Editing a minibinder against an exo-alpha-sialidase

The target is an exo-alpha-sialidase from Actinomycetota, or possibly one domain of it.

Target sequence: MVPEPPVLSLPRLVAAASSGSTVVAVLALRPPLAVSHDAGLTWRESGRGLPAGRAVAIADDDPDTILYAARNRLYLSRDGGRFWQAVAVELPEIEAVALIG

Starting binder sequence: DLELIPLGSASGKNEKEILKIRSVIMSLISFDENKSDEEIEKELEENADEIEEKLKEKGITSPRPIALMIGPSILLVIDFKTNKLSNYRIKQ

Co-folded model of the target and the binder:
Amino acid sequence: MVPEPPVLSLPRLVAAASSGSTVVAVLALRPPLAVSHDAGLTWRESGRGLPAGRAVAIADDDPDTILYAARNRLYLSRDGGRFWQAVAVELPEIEAVALIG
Amino acid sequence: DLELIPLGSASGKNEKEILKIRSVIMSLISFDENKSDEEIEKELEENADEIEEKLKEKGITSPRPIALMIGPSILLVIDFKTNKLSNYRIKQ
Repeated sequence: MVPEPPVLSLPRLVAAASSGSTVVAVLALRPPLAVSHDAGLTWRESGRGLPAGRAVAIADDDPDTILYAARNRLYLSRDGGRFWQAVAVELPEIEAVALIG
Repeated sequence: DLELIPLGSASGKNEKEILKIRSVIMSLISFDENKSDEEIEKELEENADEIEEKLKEKGITSPRPIALMIGPSILLVIDFKTNKLSNYRIKQ
């Protein structure tokens, strides 16, 4: 029997992305991010101090690489959401993000 | 359950647009493990006009720009109101 895809049951969920068993969720909460490494069974908060946003992406073959957009700011994690760096570029408000390659 | 959202490697309502953008880029830019970020960046710059034209031909649009990280250090921003690509290098 083929199991159905997981259903995310998080408060104030805005957006989510997954790579393997890693799921990153954007919440309309503070801090604005939550990360799971067990396909949504347990969660850790992420992104303390980051502004609210609506878009997130995770690398298909590297779940440690996560890109998060909060209006005109981009934030990058290379360690699965434990630390975030601001991407220092002047940007307009960003609609969506993705990772390629 | 408060909300059901389909899962994928890219978030939001723009998943279909992102897949089309990825397809256009992959058709014009060759990725392999031996190619440096500098080489990829040069190829993006060399092919920028054709990428812009193909995105327009496929009718890909967004009310605000879409940002794509390519490899470990290149950020590509696509503005669909101007049909312009901008690329940046991400430090560290």

Every structure and binding effect here is computed, not measured.

Trial 1: What does Ile5Thr+Ser11Ala+Arg22Glu do to the starting binder?

Result: It is predicted to be neutral and is not kept. Binder Thr5 loses contact with target Leu13, Ala11 gives up hydrogen bonding to target Val56, and Glu22 drops the salt bridge to target Asp60 while still touching target Ile100. The lost contacts may matter little, or new packing elsewhere may compensate.

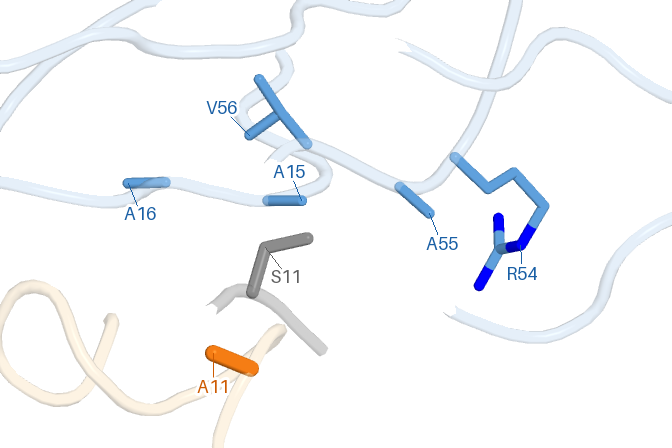
Ser11Ala near target Ala16 and Val56, with the old side chain gray, the new one orange and target residues blue. Throughout, dashed lines are the polar contacts of just the one model drawn; the text follows the consensus of the predictions, so the two can differ.

Trial 2: How does Ala67Trp+Met69Val fare?

Result: Predicted affinity falls sharply. Both original residues sit in the binder's first strand, whose backbone pairs with target Ala96, Ala98 and Ile100. The variant cannot be placed reliably. Tryptophan may be too bulky beside target Ile94, and valine too short to replace methionine.

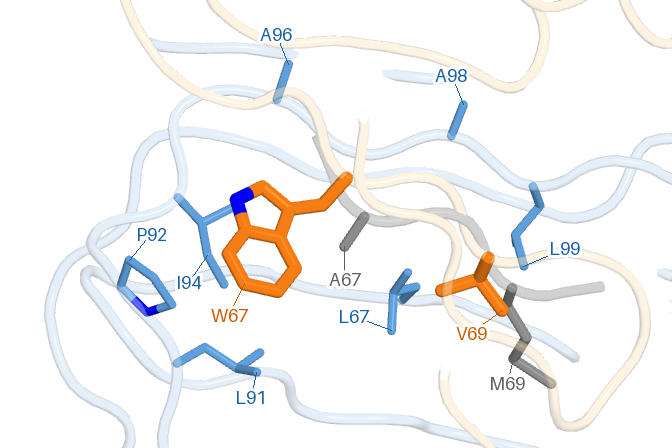
Ala67Trp+Met69Val near target Ile94, Ala98 and Leu99.

Trial 3: What about Asp1Tyr+Arg64Gly+Leu75Phe?

Result: It ranks far lower. Binder Gly64 loses the loop's salt bridge to target Glu95, and Tyr1 makes no lasting contact. Phe75 reaches beyond target Leu74 to target Leu67 and Val87, but that extra packing does not rescue the combination.

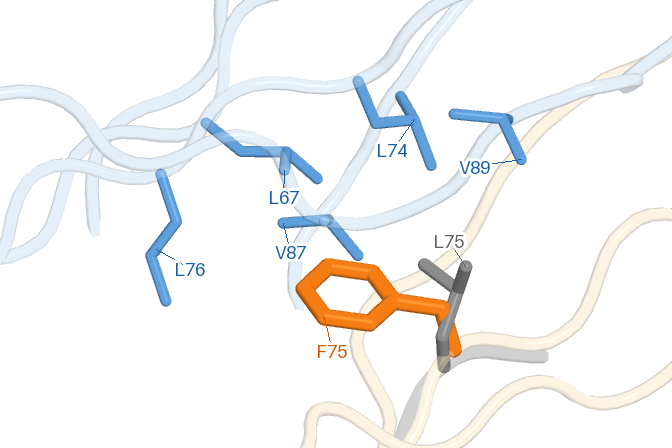
Leu75Phe among target Leu67, Leu74 and Val87.

Trial 4: What follows from Leu68Ile+Leu75Ser?

Result: These strand edits are predicted to weaken binding greatly. Binder Ile68 keeps target Ile100 but loses target Ala98, while small, polar Ser75 only grazes target Leu74. Reduced hydrophobic coverage is a plausible cause.

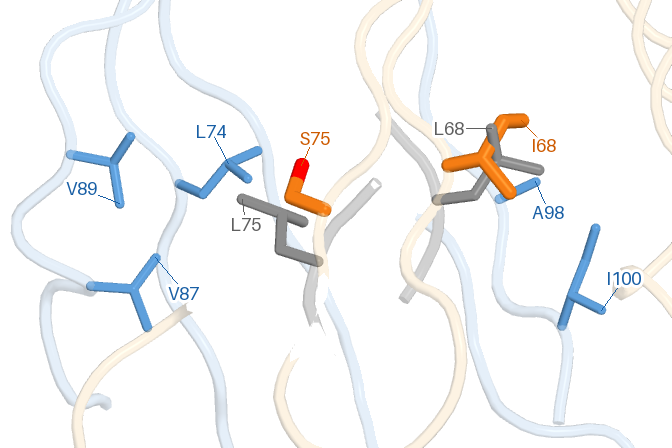
Leu68Ile+Leu75Ser beside target Leu74, Ala98 and Ile100.

Trial 5: Where does Leu2Phe+Ser9Arg+Arg22Glu rank?

Result: It is about level with the start, which remains the current lead. Binder Phe2 has no stable partner, Arg9 loses serine's hydrogen bonds to target Ile58 and Asp60, and Glu22 again forfeits the salt bridge. Contact with target Asp60 looks dispensable.

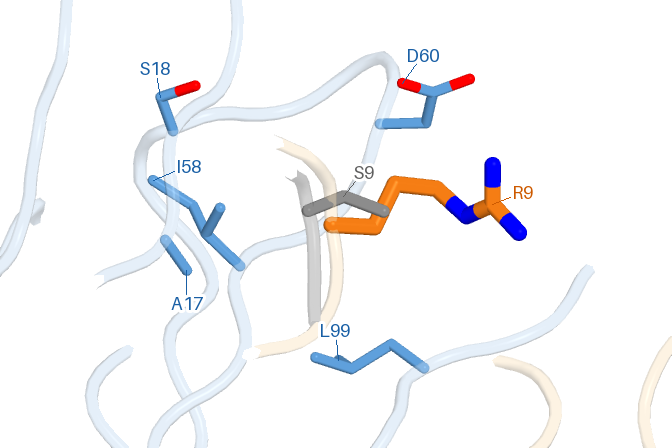
Ser9Arg near target Ser18, Ile58 and Asp60.

Trial 6: What happens with Arg22Met+Pro65Val+Phe80Pro?

Result: It is far inferior by the score, with no dependable bound arrangement. Binder Pro65 originally rests on target Pro92 and may shape the approach to the first strand. Binder Phe80 has no steady partner on the target, so proline there might act through the fold.

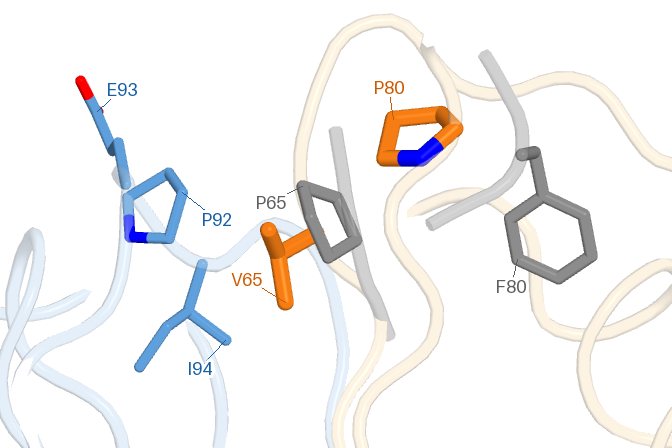
Pro65Val+Phe80Pro, with target Pro92, Glu93 and Ile94.

Trial 7: How does Ala67Pro+Leu68Lys compare?

Result: It is predicted to be strongly deleterious, and its placement is uncertain. Proline lacks the amide hydrogen that binder Ala67 offers for strand pairing, and lysine would bring charge to the nonpolar target Ala98 and Ile100. Either could be responsible.

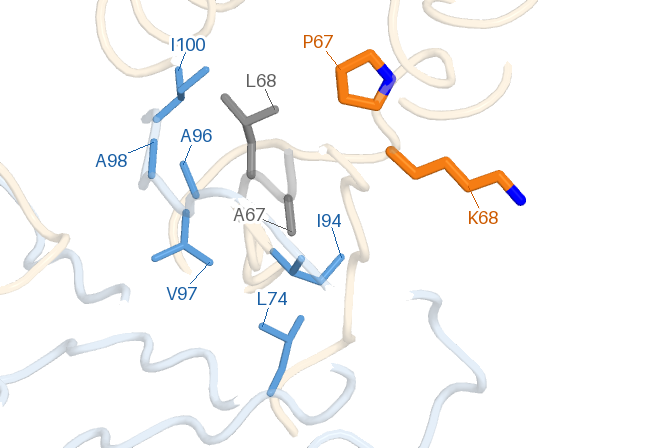
Ala67Pro+Leu68Lys laid onto the earlier pose, near target Ile94, Ala98 and Ile100.

Trial 8: What does Glu3Ala+Pro65Glu+Tyr88Met do?

Result: Predicted affinity drops steeply, and no clear binding mode emerges. Binder Glu65 might be repelled by target Glu93 and Glu95, while Met88 replaces a ring that lies against target Val89. The original binder Glu3 makes only glancing contact.

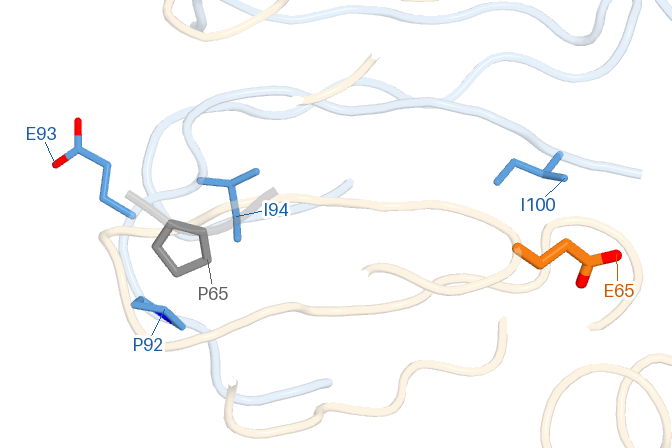
Pro65Glu laid onto the earlier pose, beside target Pro92 and Glu93.

Trial 9: And Ala67Asp+Tyr88Leu?

Result: It ranks much lower, without a trustworthy model of the complex. Burying a carboxylate where binder Ala67 meets target Ile94 would probably be costly, though losing the binder's Tyr88 ring may contribute.

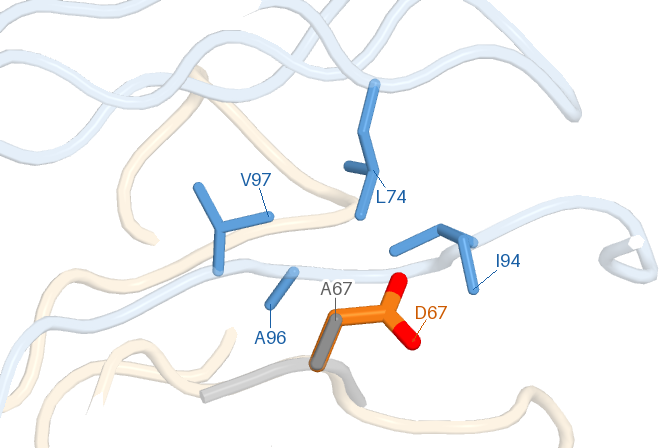
Ala67Asp laid onto the earlier pose, near target Leu74 and Ile94.

Trial 10: What is the effect of Ile18Leu+Pro63Ser?

Result: It is predicted to weaken binding severely. In the current lead, Ile18 on the second helix touches target Ala98, and loop residue Pro63 touches target Glu95. The variant has no reliable placement, so contacts cannot explain why such modest edits cost so much.

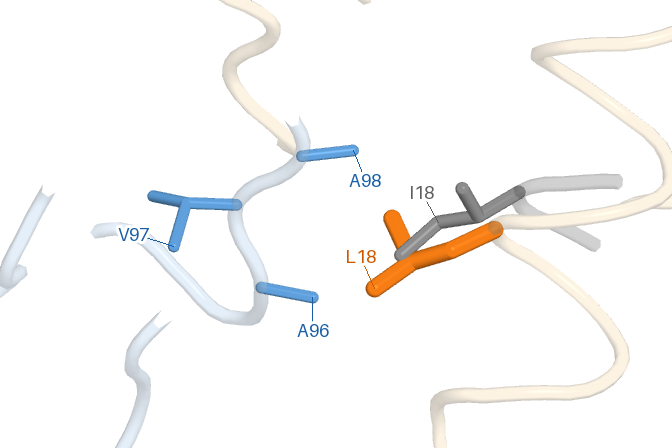
Ile18Leu near target Ala96, Val97 and Ala98.

Trial 11: How does Ala10Arg+Arg64Tyr perform?

Result: It is far inferior by the score. Binder Arg10 gains a salt bridge to target Asp60, while Tyr64 loses the one to target Glu95. The binder's N-terminal segment also trades backbone bonds with target Ser18 and Ile58 for others with target Leu8, Leu10 and Arg12. The lost charge pair or this rearrangement could be the cause.

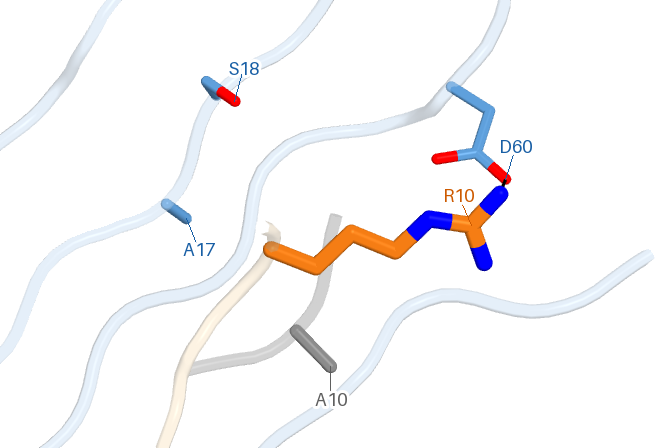
Ala10Arg near target Ser18 and Asp60, with the old binder laid onto the new pose.

Trial 12: What comes of Ala67Val+Leu68Phe?

Result: Predicted affinity rises, and this becomes the current lead. Binder Val67 retains the packing against target Ile94 and the backbone bonds to target Ala96 and Ala98. Phe68 still covers target Ala98 and Ile100, and binder Val77 now meets target Leu91. Moderately larger hydrophobic side chains may fill the same sites more snugly, though neither edit is tested alone.

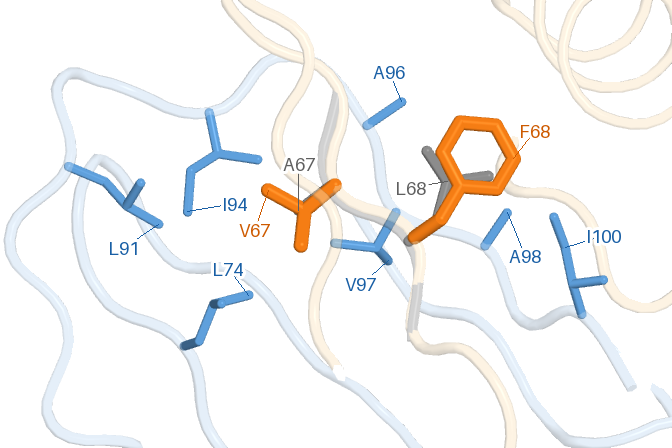
Ala67Val+Leu68Phe beside target Ile94, Ala98 and Ile100.

Trial 13: What about adding Asp1Asn+Gly8Ser+Ser73Asn?

Result: The set is predicted to be beneficial and is carried forward. Binder Asn73 makes a new hydrogen bond from its loop to target Arg78, Ser8 loses glycine's backbone bond to target Ser18, and position 1 stays unengaged. Asparagine's longer reach is a plausible explanation, but its share is unknown.

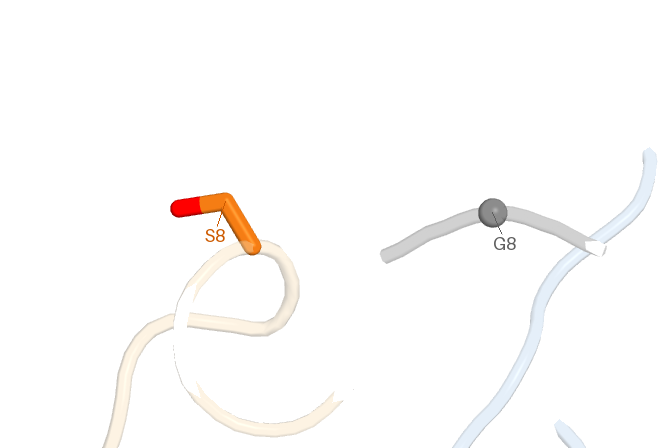
Gly8Ser, with the old binder laid onto the new pose and no target residue close enough to draw.

Trial 14: Where does Arg22Ser+Arg64Lys+Asn73Ser land?

Result: It ranks lower than the current lead. Binder Lys64 forms salt bridges with target Glu93 and Glu95, but the short serines may cost more than that gains. Ser22 loses the hydrogen bond to target Leu99 and most contact with target Ile100, and Ser73 lets go of target Arg78.

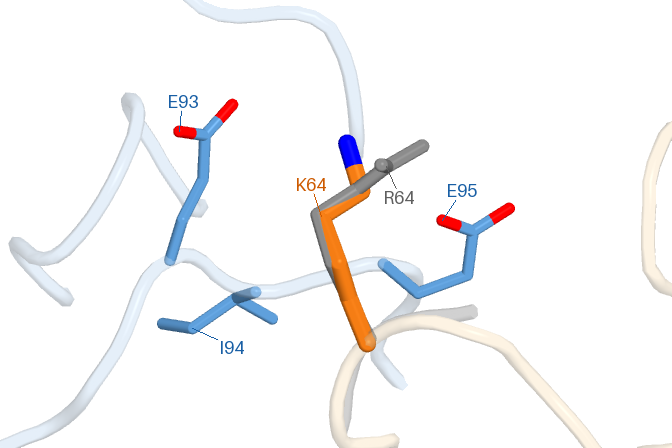
Arg64Lys beside target Glu93 and Glu95.

Trial 15: How does Ala10Lys+Pro63Ile+Pro65Tyr fare?

Result: Predicted affinity falls. Binder Lys10 settles against target Leu13 and Tyr65 preserves proline's contacts, but Ile63 only brushes target Glu95, and binder Asn14 loses target Glu95 and Ala96. The rigid prolines may help organize this part of the interface.

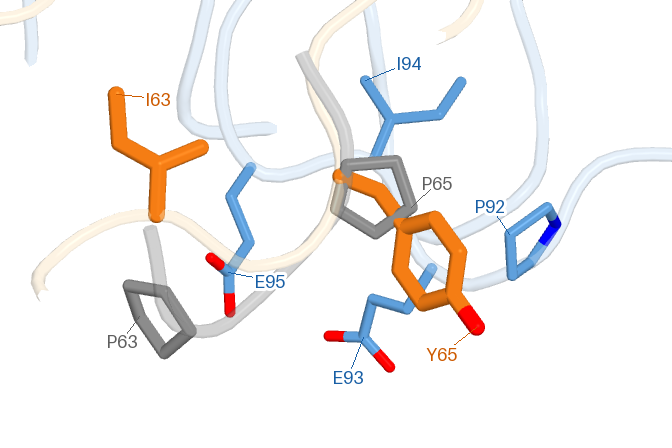
Pro63Ile+Pro65Tyr near target Pro92 and Glu95.

Trial 16: What happens with Glu3Leu+Met69Tyr?

Result: It is predicted to be strongly deleterious. Binder Leu3 loses only a faint contact, and Tyr69 keeps methionine's partners while adding target Thr65 and a hydrogen bond to target Arg78. However, binder Gly71 loses its backbone bond to target Ile100, and nearby packing thins, suggesting that the stiff ring displaces its neighbors.

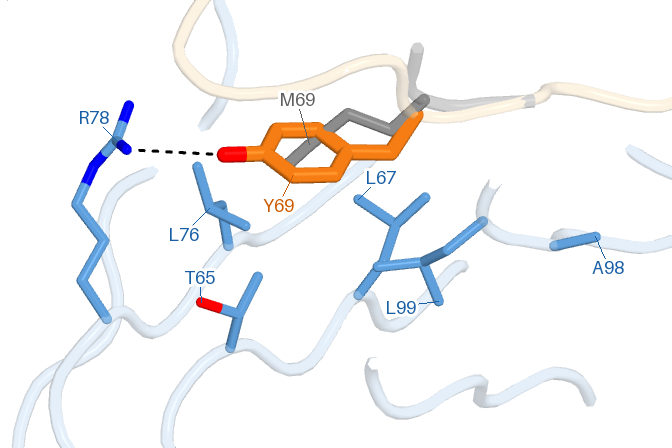
Met69Tyr among target Thr65, Leu76, Arg78 and Leu99.

Trial 17: What does Ile66Val+Val67Trp+Ile90Leu do?

Result: It ranks far lower and cannot be positioned with confidence. As in trial 2, binder Trp67 may crowd target Ile94. The other edits could also disturb packing, since binder Ile66 lies on target Ala96 and binder Ile90 on target Leu76 and Val87.

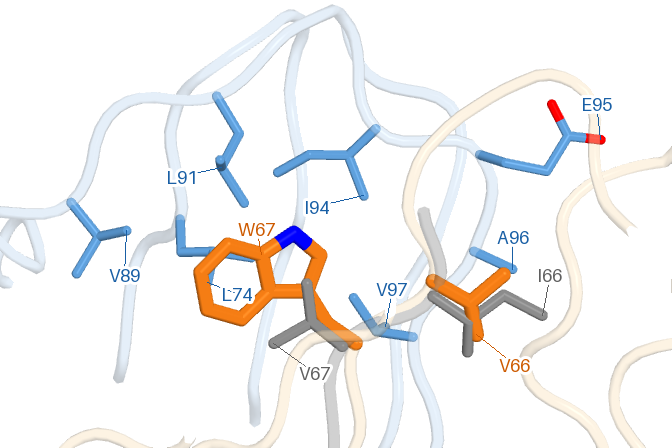
Ile66Val+Val67Trp near target Leu91, Ile94 and Ala96.

Trial 18: How does Phe68Leu+Met69Arg compare?

Result: Predicted affinity falls sharply. Binder Leu68 loses target Ile100. Arg69 maintains the backbone pairing but leaves target Leu76 and sits close to target Arg78, so charge repulsion probably compounds poorer packing.

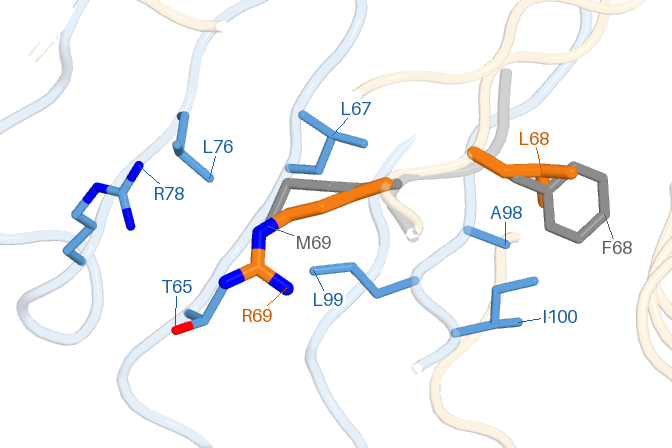
Phe68Leu+Met69Arg near target Leu76, Arg78 and Ile100.

Trial 19: What is the effect of Ser11His+Phe31Lys?

Result: It is predicted to be neutral, and the current lead stays. Binder His11 merely skims target Ala16, Ala17 and Ser18. Lys31 gives up phenylalanine's contact with target Ile100, perhaps tolerably because other binder residues also cover it.

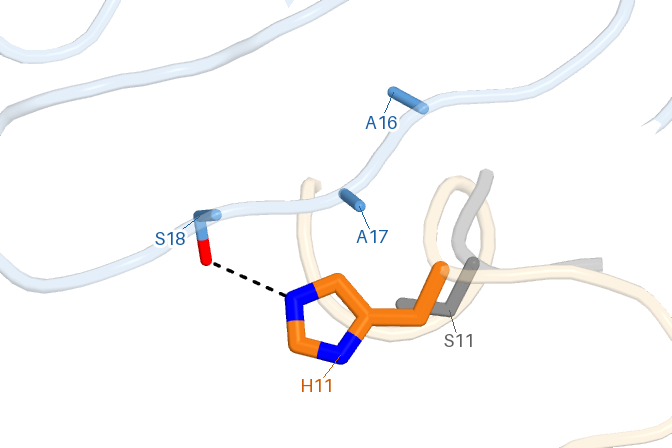
Ser11His beside target Ala16, Ala17 and Ser18.

The best design overall comes from trial 13. It carries Asp1Asn+Gly8Ser+Ala67Val+Leu68Phe+Ser73Asn, ranks far higher than the start and has a confidently predicted interface.

Final binder sequence: NLELIPLSSASGKNEKEILKIRSVIMSLISFDENKSDEEIEKELEENADEIEEKLKEKGITSPRPIVFMIGPNILLVIDFKTNKLSNYRIKQ

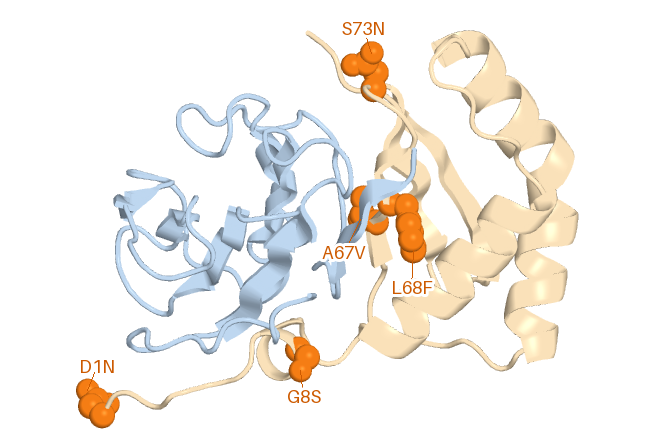
The whole final complex, with the target pale blue, the binder pale orange and side chains that differ from the start as orange spheres.

The predictions favor a binder whose residues 65 to 71 pair backbone to backbone with target Glu95 through Ile100. Because edits always come in groups, the side-chain preferences are inferences. They point to a compact hydrophobe such as valine at binder position 67 against target Ile94, phenylalanine at 68 over target Ala98 and Ile100, and flexible, uncharged methionine at 69 against target Leu76 and Leu99.

Around that strand, they favor binder prolines at 63 and 65, a positive charge at 64 for target Glu95, asparagine at 73 for target Arg78, and hydrophobic packing from 75, 88 and 90. Polar contacts from the binder's first helix appear expendable. They disfavor tryptophan, proline or aspartate at binder position 67, lysine at 68, valine, tyrosine or arginine at 69, and extra contacts gained at the expense of the strand pairing.